# Substitutions in a nanobody against the ppzA carrier domain

The target was the carrier domain of peramine synthetase ppzA from Metarhizium majus.

Target sequence: QPLTGMERLLCDVWSKVLRLERRTIGPESNFFHLGGDSIAAMKSVGEARKSGIKVAVADVFRHPSLQDLSRQSRYIE

Starting nanobody (VHH), numbered sequentially along the chain: QLQLVESGGGLVQAGGSMRLSCAASRNIELMEVGWHRQAPGKQRELVAKIVGEYTRYADSVKGRFTISRDNTKNTVYLQMNSLKVEDTAVYYCAAIDVEEFRFYWGQGTQVTVSS

Computed backbone of the complex, before any changes:
Amino acid sequence: QPLTGMERLLCDVWSKVLRLERRTIGPESNFFHLGGDSIAAMKSVGEARKSGIKVAVADVFRHPSLQDLSRQSRYIE
Amino acid sequence: QLQLVESGGGLVQAGGSMRLSCAASRNIELMEVGWHRQAPGKQRELVAKIVGEYTRYADSVKGRFTISRDNTKNTVYLQMNSLKVEDTAVYYCAAIDVEEFRFYWGQGTQVTVSS
Repeated sequence: QPLTGMERLLCDVWSKVLRLERRTIGPESNFFHLGGDSIAAMKSVGEARKSGIKVAVADVFRHPSLQDLSRQSRYIE
Repeated sequence: QLQLVESGGGLVQAGGSMRLSCAASRNIELMEVGWHRQAPGKQRELVAKIVGEYTRYADSVKGRFTISRDNTKNTVYLQMNSLKVEDTAVYYCAAIDVEEFRFYWGQGTQVTVSS
């Protein structure tokens, strides 16, 4: 199943922050199961903002799967 | 603005069990909380941490220690089983508040494991 546009952008963010290959991250992947922690979550929000994505660290904690986080995320405008 | 108070430390014989508690002064649901320890003459090291429902452990304690959290009591626990003399240390609770981007430490509690 291909990633949505937002899922692809967040996948790139997670890949960078967690130092994982993009192909190891799918829609049901969980940020913390992949090795994320609070510092990584804070970095991911910063990286996401650089890519034009509005997301809060609390969203990562409440919706830690790629697909769920994507649904909570908005483009900055 | 977050107070962390450790309790439950003391003297225990090797092979025994002990449970540490870290009581927080407010809600810890959106916090990463961890236990660190510092033995005499050594640097402080991470023992275990919990973020949401996900836990991680130092290799030296895997299978013997369990970290858990009760958000209704704003408390994090460290269950320590099969204790060794090498586990003797001051144990510190630490928390990262992700909304405030702040780090907090407790005062520590002594755990002494006798042979």

All structures and outcomes here were computed predictions of the binding interface, not measurements.

## Binder positions facing target N30 to S38

The substitution Y54→A, in CDR2, left predicted affinity about the same, so the starting sequence remained the working design. The tyrosine had hydrogen-bonded to target N30 and lain against N30, F32 and H33, whereas alanine reached only F32. Binder V51 gained contact with target D37, and binder R56 lost its hydrogen bond to the backbone of target G35. The ring's additional contacts appeared dispensable in this background.

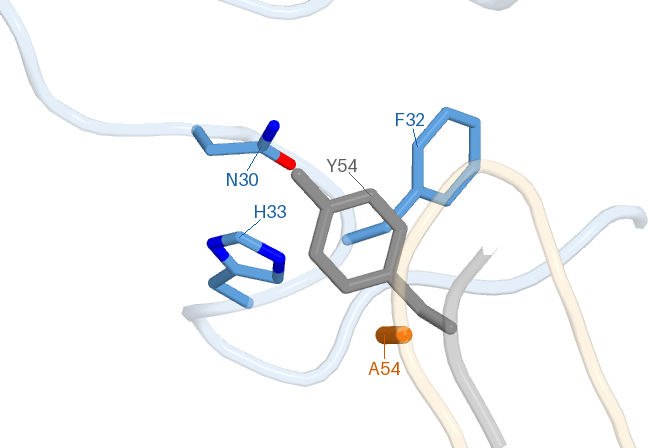
Y54→A beside target N30, F32 and H33, with the old side chain in gray, the new one in orange and target residues in blue. The close-ups each come from a single predicted structure, whose polar contacts are dashed; only those that persist from model to model count as bonds in the text.

E32→R, in CDR1, was predicted to weaken binding. Although close to the like charge of target D37, the glutamate had rested against target S38 and hydrogen-bonded to both its backbone and its side chain. The arginine design had no reliable pose. The hydrogen bonds to S38, or the fit of the shorter side chain, probably mattered more than relieving the charge repulsion.

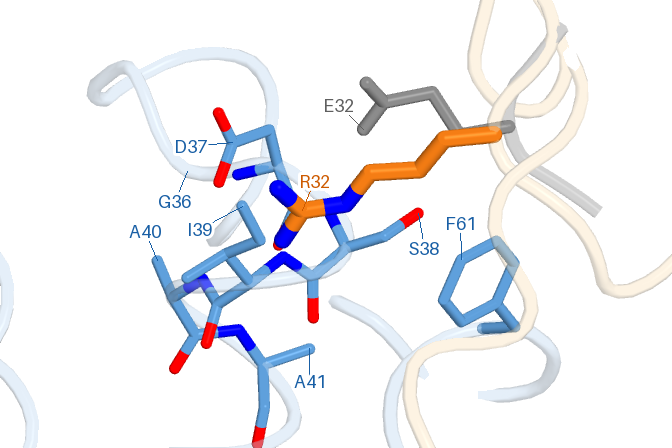
E32→R, superimposed on the earlier design's pose, near target D37, S38, I39 and F61.

With V98→I, in CDR3, predicted binding was essentially unchanged, and valine was retained. Both side chains touched target V57 and F61, but isoleucine traded a contact with S38 for one with A58. This nonpolar patch seemed to accommodate either branched residue.

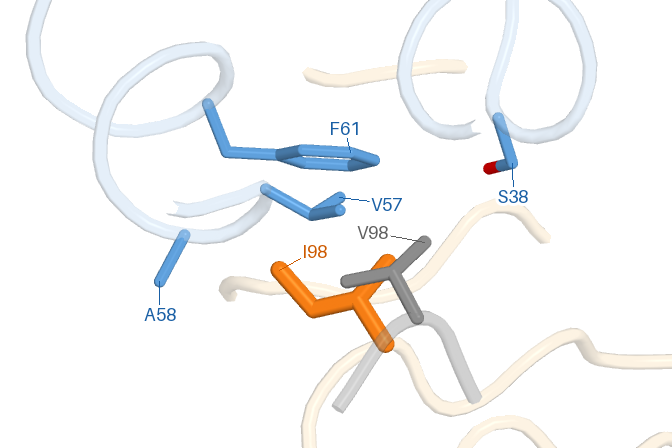
V98→I with target S38, V57, A58 and F61.

R56→K, in CDR2, was computed to be neutral and was not carried forward. Arginine had formed a salt bridge with target D37 and hydrogen bonds to the backbone of G35 and G36 in the same loop. Lysine made no persistent contact, so the contacts alone did not explain the tolerance. A positive charge near D37 may have been sufficient.

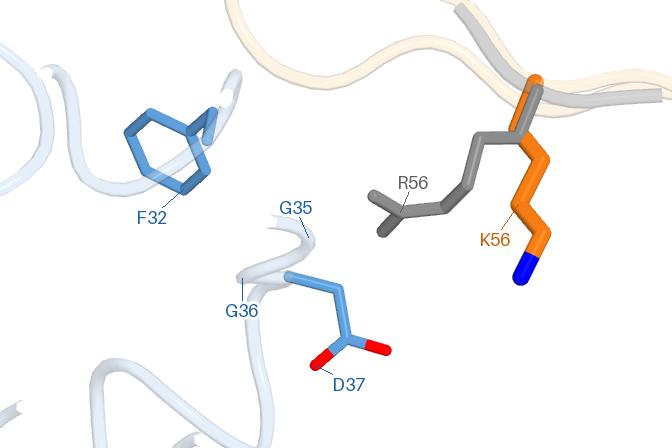
R56→K with target F32, G35, G36 and D37.

The design carrying Y54→N was predicted to bind worse. Tyrosine had covered target N30, F32 and H33, but with asparagine the binder could not be placed with confidence. Because alanine had been tolerated, loss of the ring was an insufficient explanation. A polar amide may instead have been poorly suited to the surface of target F32.

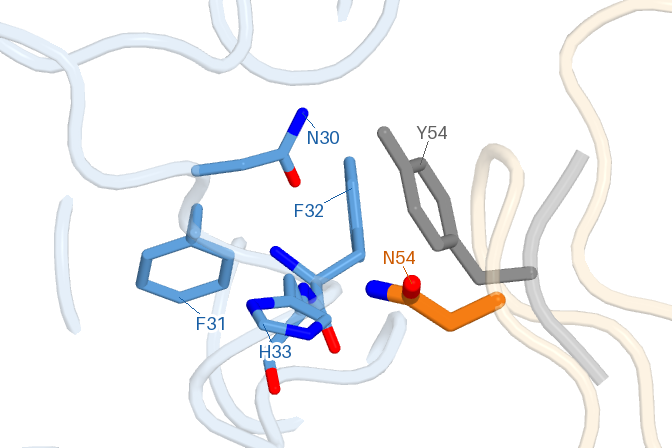
Y54→N, overlaid on the earlier design's pose, with target N30, F31, F32 and H33.

Predicted affinity also decreased with Y54→H. Histidine preserved a ring at the position facing target N30, F32 and H33, yet the resulting pose was uncertain. Together with the alanine and asparagine results, this suggested that polar atoms close to the binder backbone cost more here than simply shortening the side chain.

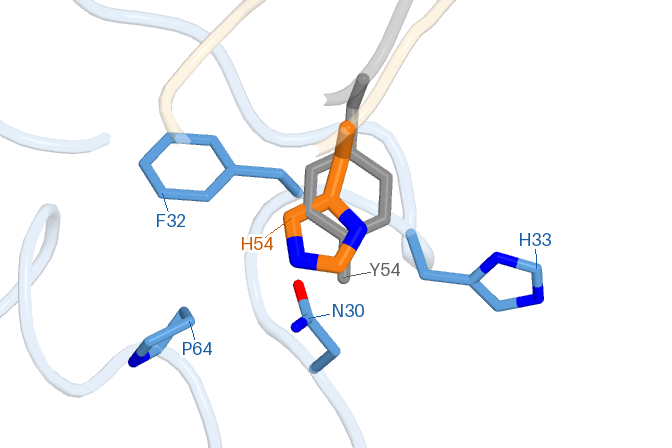
Y54→H with target N30, F32, H33 and P64.

## The binder loops and the target's helical surface

R102→Q, in CDR3, made no appreciable difference to predicted binding, and the working design stayed as it was. Neither residue was in steady contact with the target, consistent with the charge at this position contributing little.

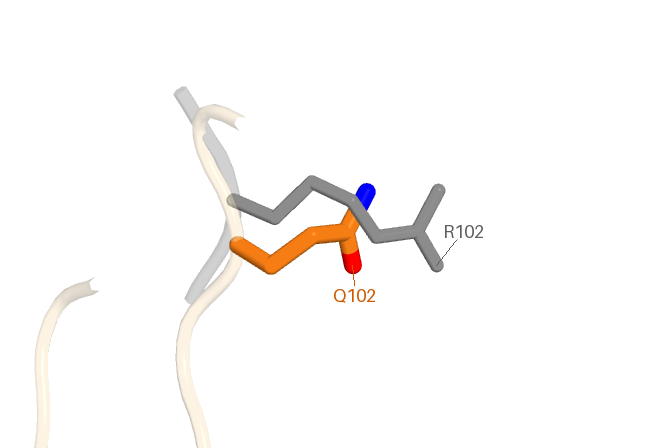
R102→Q, with no target residue near enough to be shown.

G52→T, in CDR2, was predicted to strengthen binding and entered the working design. Glycine had made no lasting contact, whereas threonine sat against target F32. The gain plausibly came from covering more of an aromatic side chain already contacted by binder V51 and Y54. Replacing a flexible glycine may also have steadied the loop.

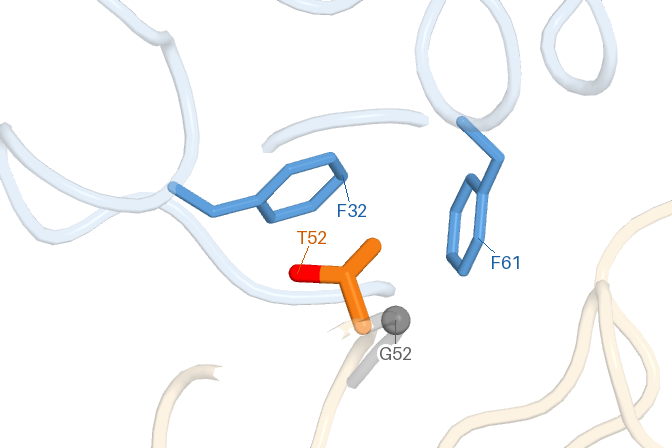
G52→T with target F32 and F61.

F101→W, in CDR3, was computed to be favorable and was carried forward together with T52. Phenylalanine had touched only target M42, while the larger indole extended across S38, I39 and M42. Binder E99 also gained a salt bridge with target R62. Some packing was lost, between binder L30, R56 and V98 and target F61, G35 and S38, respectively. Broader coverage of the helix, perhaps helped by the new charge pair, appeared to outweigh those losses.

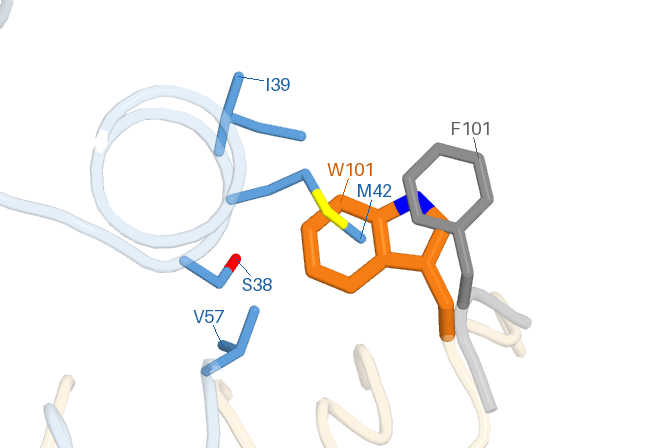
F101→W with target S38, I39, M42 and V57.

On the working design containing T52 and W101, the CDR3 substitution E99→D decreased predicted affinity. Aspartate preserved the salt bridge with target R62, but a contact between binder T52 and target F61 was lost. The shorter side chain may have reached R62 only through a small shift of the binder, at the expense of packing elsewhere.

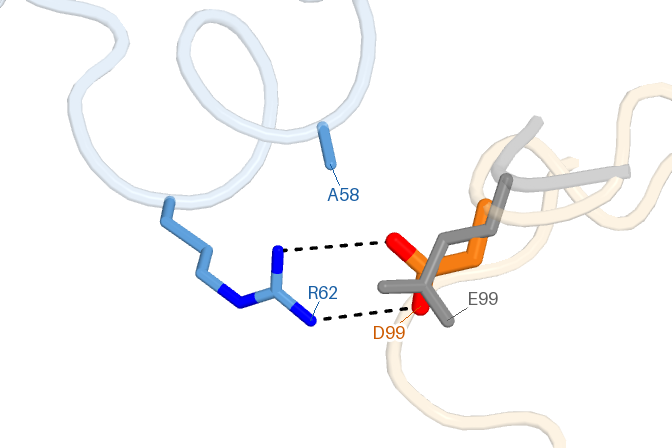
E99→D with target A58 and R62.

L30→S, in CDR1, was computed to be unfavorable. Leucine had lain against target R62, whose long side chain offers nonpolar surface as well as charge, and the small, polar serine made no sustained contact. Binder V51 also lost contact with target F61, although binder R56 regained its packing against target G35. The leucine's bulk probably helped to seat this edge of the interface.

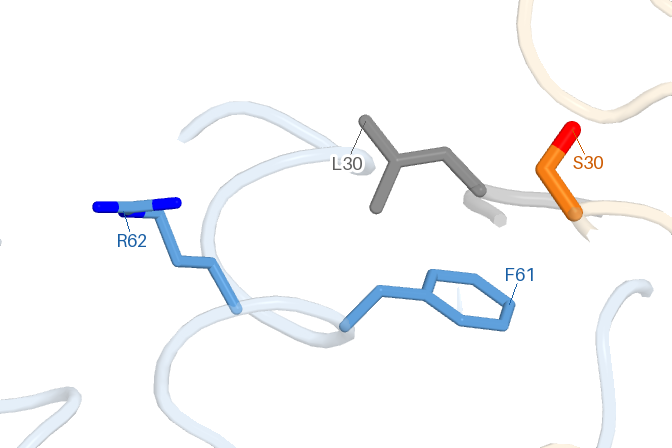
L30→S with target F61 and R62.

## The target's D37 loop and the surrounding interface

The design with R56→Y was predicted to bind worse. Tyrosine replaced neither the salt bridge with target D37 nor the hydrogen bond to the G35 backbone. The changes extended to CDR3, where binder E99 lost its salt bridge with target R62 and binder W101 lost contact with target S38 and I39. New packing of binder L30, I96 and V98 against target F61, I39 and S38, respectively, did not compensate. Unlike lysine, tyrosine removed the positive charge, which may have accounted for the difference.

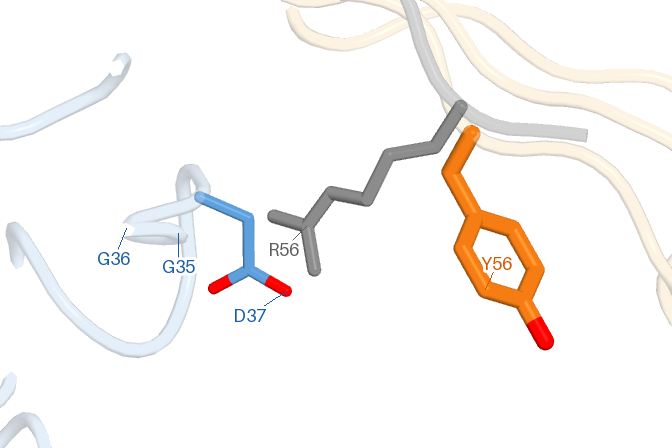
R56→Y with target G35, G36 and D37.

Predicted affinity held roughly steady with F103→L, in CDR3, and phenylalanine was kept. The ring had touched target I39, which leucine did not consistently reach. Binder L30 and R56 gained packing against target F61 and G35, respectively, while binder T52 and I96 lost theirs against target F61 and S38. Either these changes balanced out or the contact with I39 was of little importance.

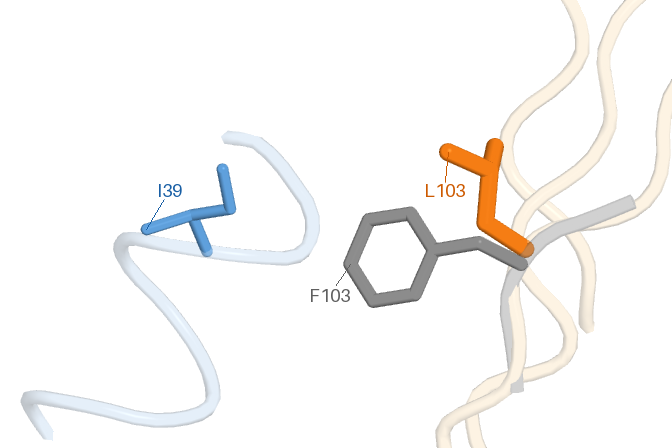
F103→L with target I39.

Y54→N, now introduced alongside T52 and W101, was predicted to weaken binding greatly. In this working design, tyrosine lay against target N30, F32 and H33 without its earlier hydrogen bond, and asparagine again gave no dependable pose. Losses in both backgrounds supported the inference that a short polar side chain did not suit this site.

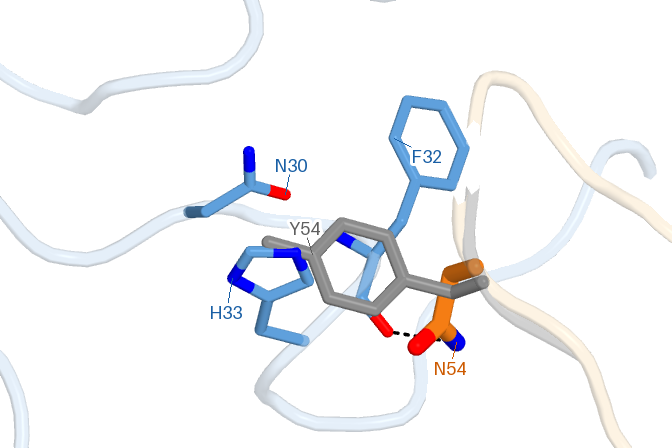
Y54→N with target N30, F32 and H33.

R56→N lowered predicted affinity. The short, neutral asparagine made no stable contact, giving up the salt bridge with target D37 and the hydrogen bond to the G35 backbone. All three replacements at this position had lost direct contact, yet only lysine was tolerated. This pointed to positive charge as the useful property, although lysine had been tested only in the starting background.

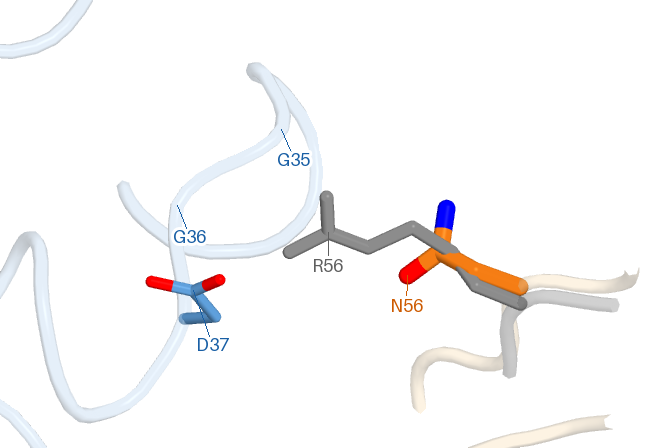
R56→N with target G35, G36 and D37.

V51→D, in CDR2, was computed to be strongly unfavorable. Valine had nestled against target F32, D37 and F61, and the aspartate design could not be positioned reliably. A carboxylate here would probably have been partly buried between two aromatic rings and repelled by D37 as well.

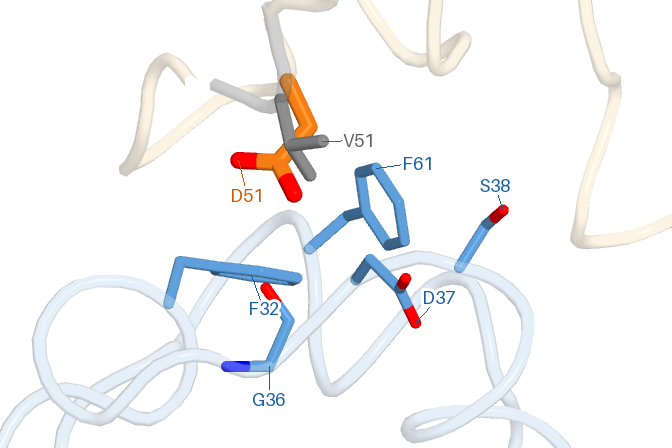
V51→D, placed on the earlier design's pose, with target F32, G36, D37, S38 and F61.

With K49→R, also in CDR2, predicted affinity decreased sharply. Lysine had formed a salt bridge with target D37, whereas arginine only grazed that residue. Binder V51 lost its contact with D37, and binder I96 its contact with target S38. Since the charge was unchanged, the likely cause was that the broader guanidinium group did not fit where the lysine amine had.

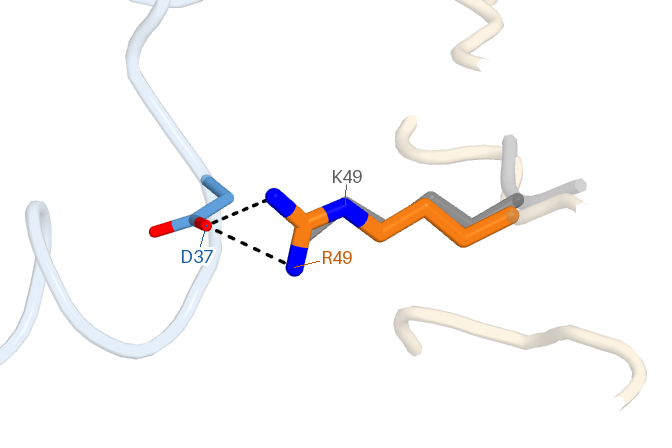
K49→R with target D37.

V33→L, in CDR1, increased predicted affinity and was adopted into the working design. Neither valine nor leucine touched the target consistently, so the contacts did not explain the gain. An indirect effect on the binder's own packing, next to its interface residue E32, was one possibility.

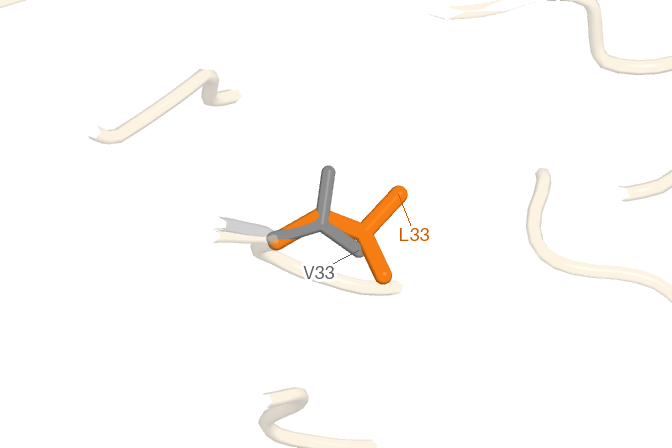
V33→L, with no target residue close enough to be drawn.

## The interface as a whole

The best design combined G52→T/F101→W/V33→L. It was predicted to bind far better than the starting nanobody, and its interface was modelled with moderate confidence.

Final sequence: QLQLVESGGGLVQAGGSMRLSCAASRNIELMELGWHRQAPGKQRELVAKIVTEYTRYADSVKGRFTISRDNTKNTVYLQMNSLKVEDTAVYYCAAIDVEEWRFYWGQGTQVTVSS

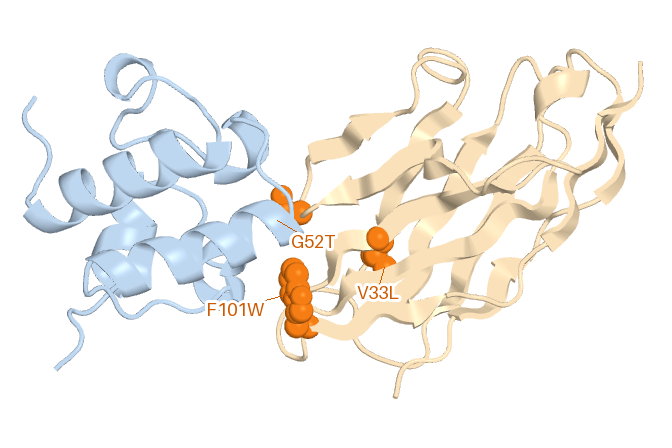
The final complex, with the target in pale blue, the binder in pale orange and the side chains that differ from the start as orange spheres.

The predictions favored a binder that covered the target's nonpolar surfaces while keeping closely fitted polar contacts at D37 and S38. Target F32 and F61 were best served by a nonpolar valine at binder position 51 and threonine rather than glycine at 52. Tryptophan at binder position 101 spanned target S38, I39 and M42, and either valine or isoleucine at 98 suited target V57 and F61. Target R62 was best matched by leucine at binder position 30. Glutamate was preferred to aspartate at 99, although its salt bridge was not among the final design's contacts. At the polar center, the predictions favored lysine at binder position 49 and a positive residue at 56 for target D37, with binder E32 hydrogen-bonding to target S38. Leucine at binder position 33 helped without direct contact, while the substitutions tried at 102 and 103 mattered little.

Within the binder, the predictions argued most strongly against an acidic residue at 51, arginine at 49 and asparagine at 54. They also disfavored histidine at 54, where tyrosine or alanine was acceptable, along with arginine at 32, serine at 30 and the uncharged residues tried at 56.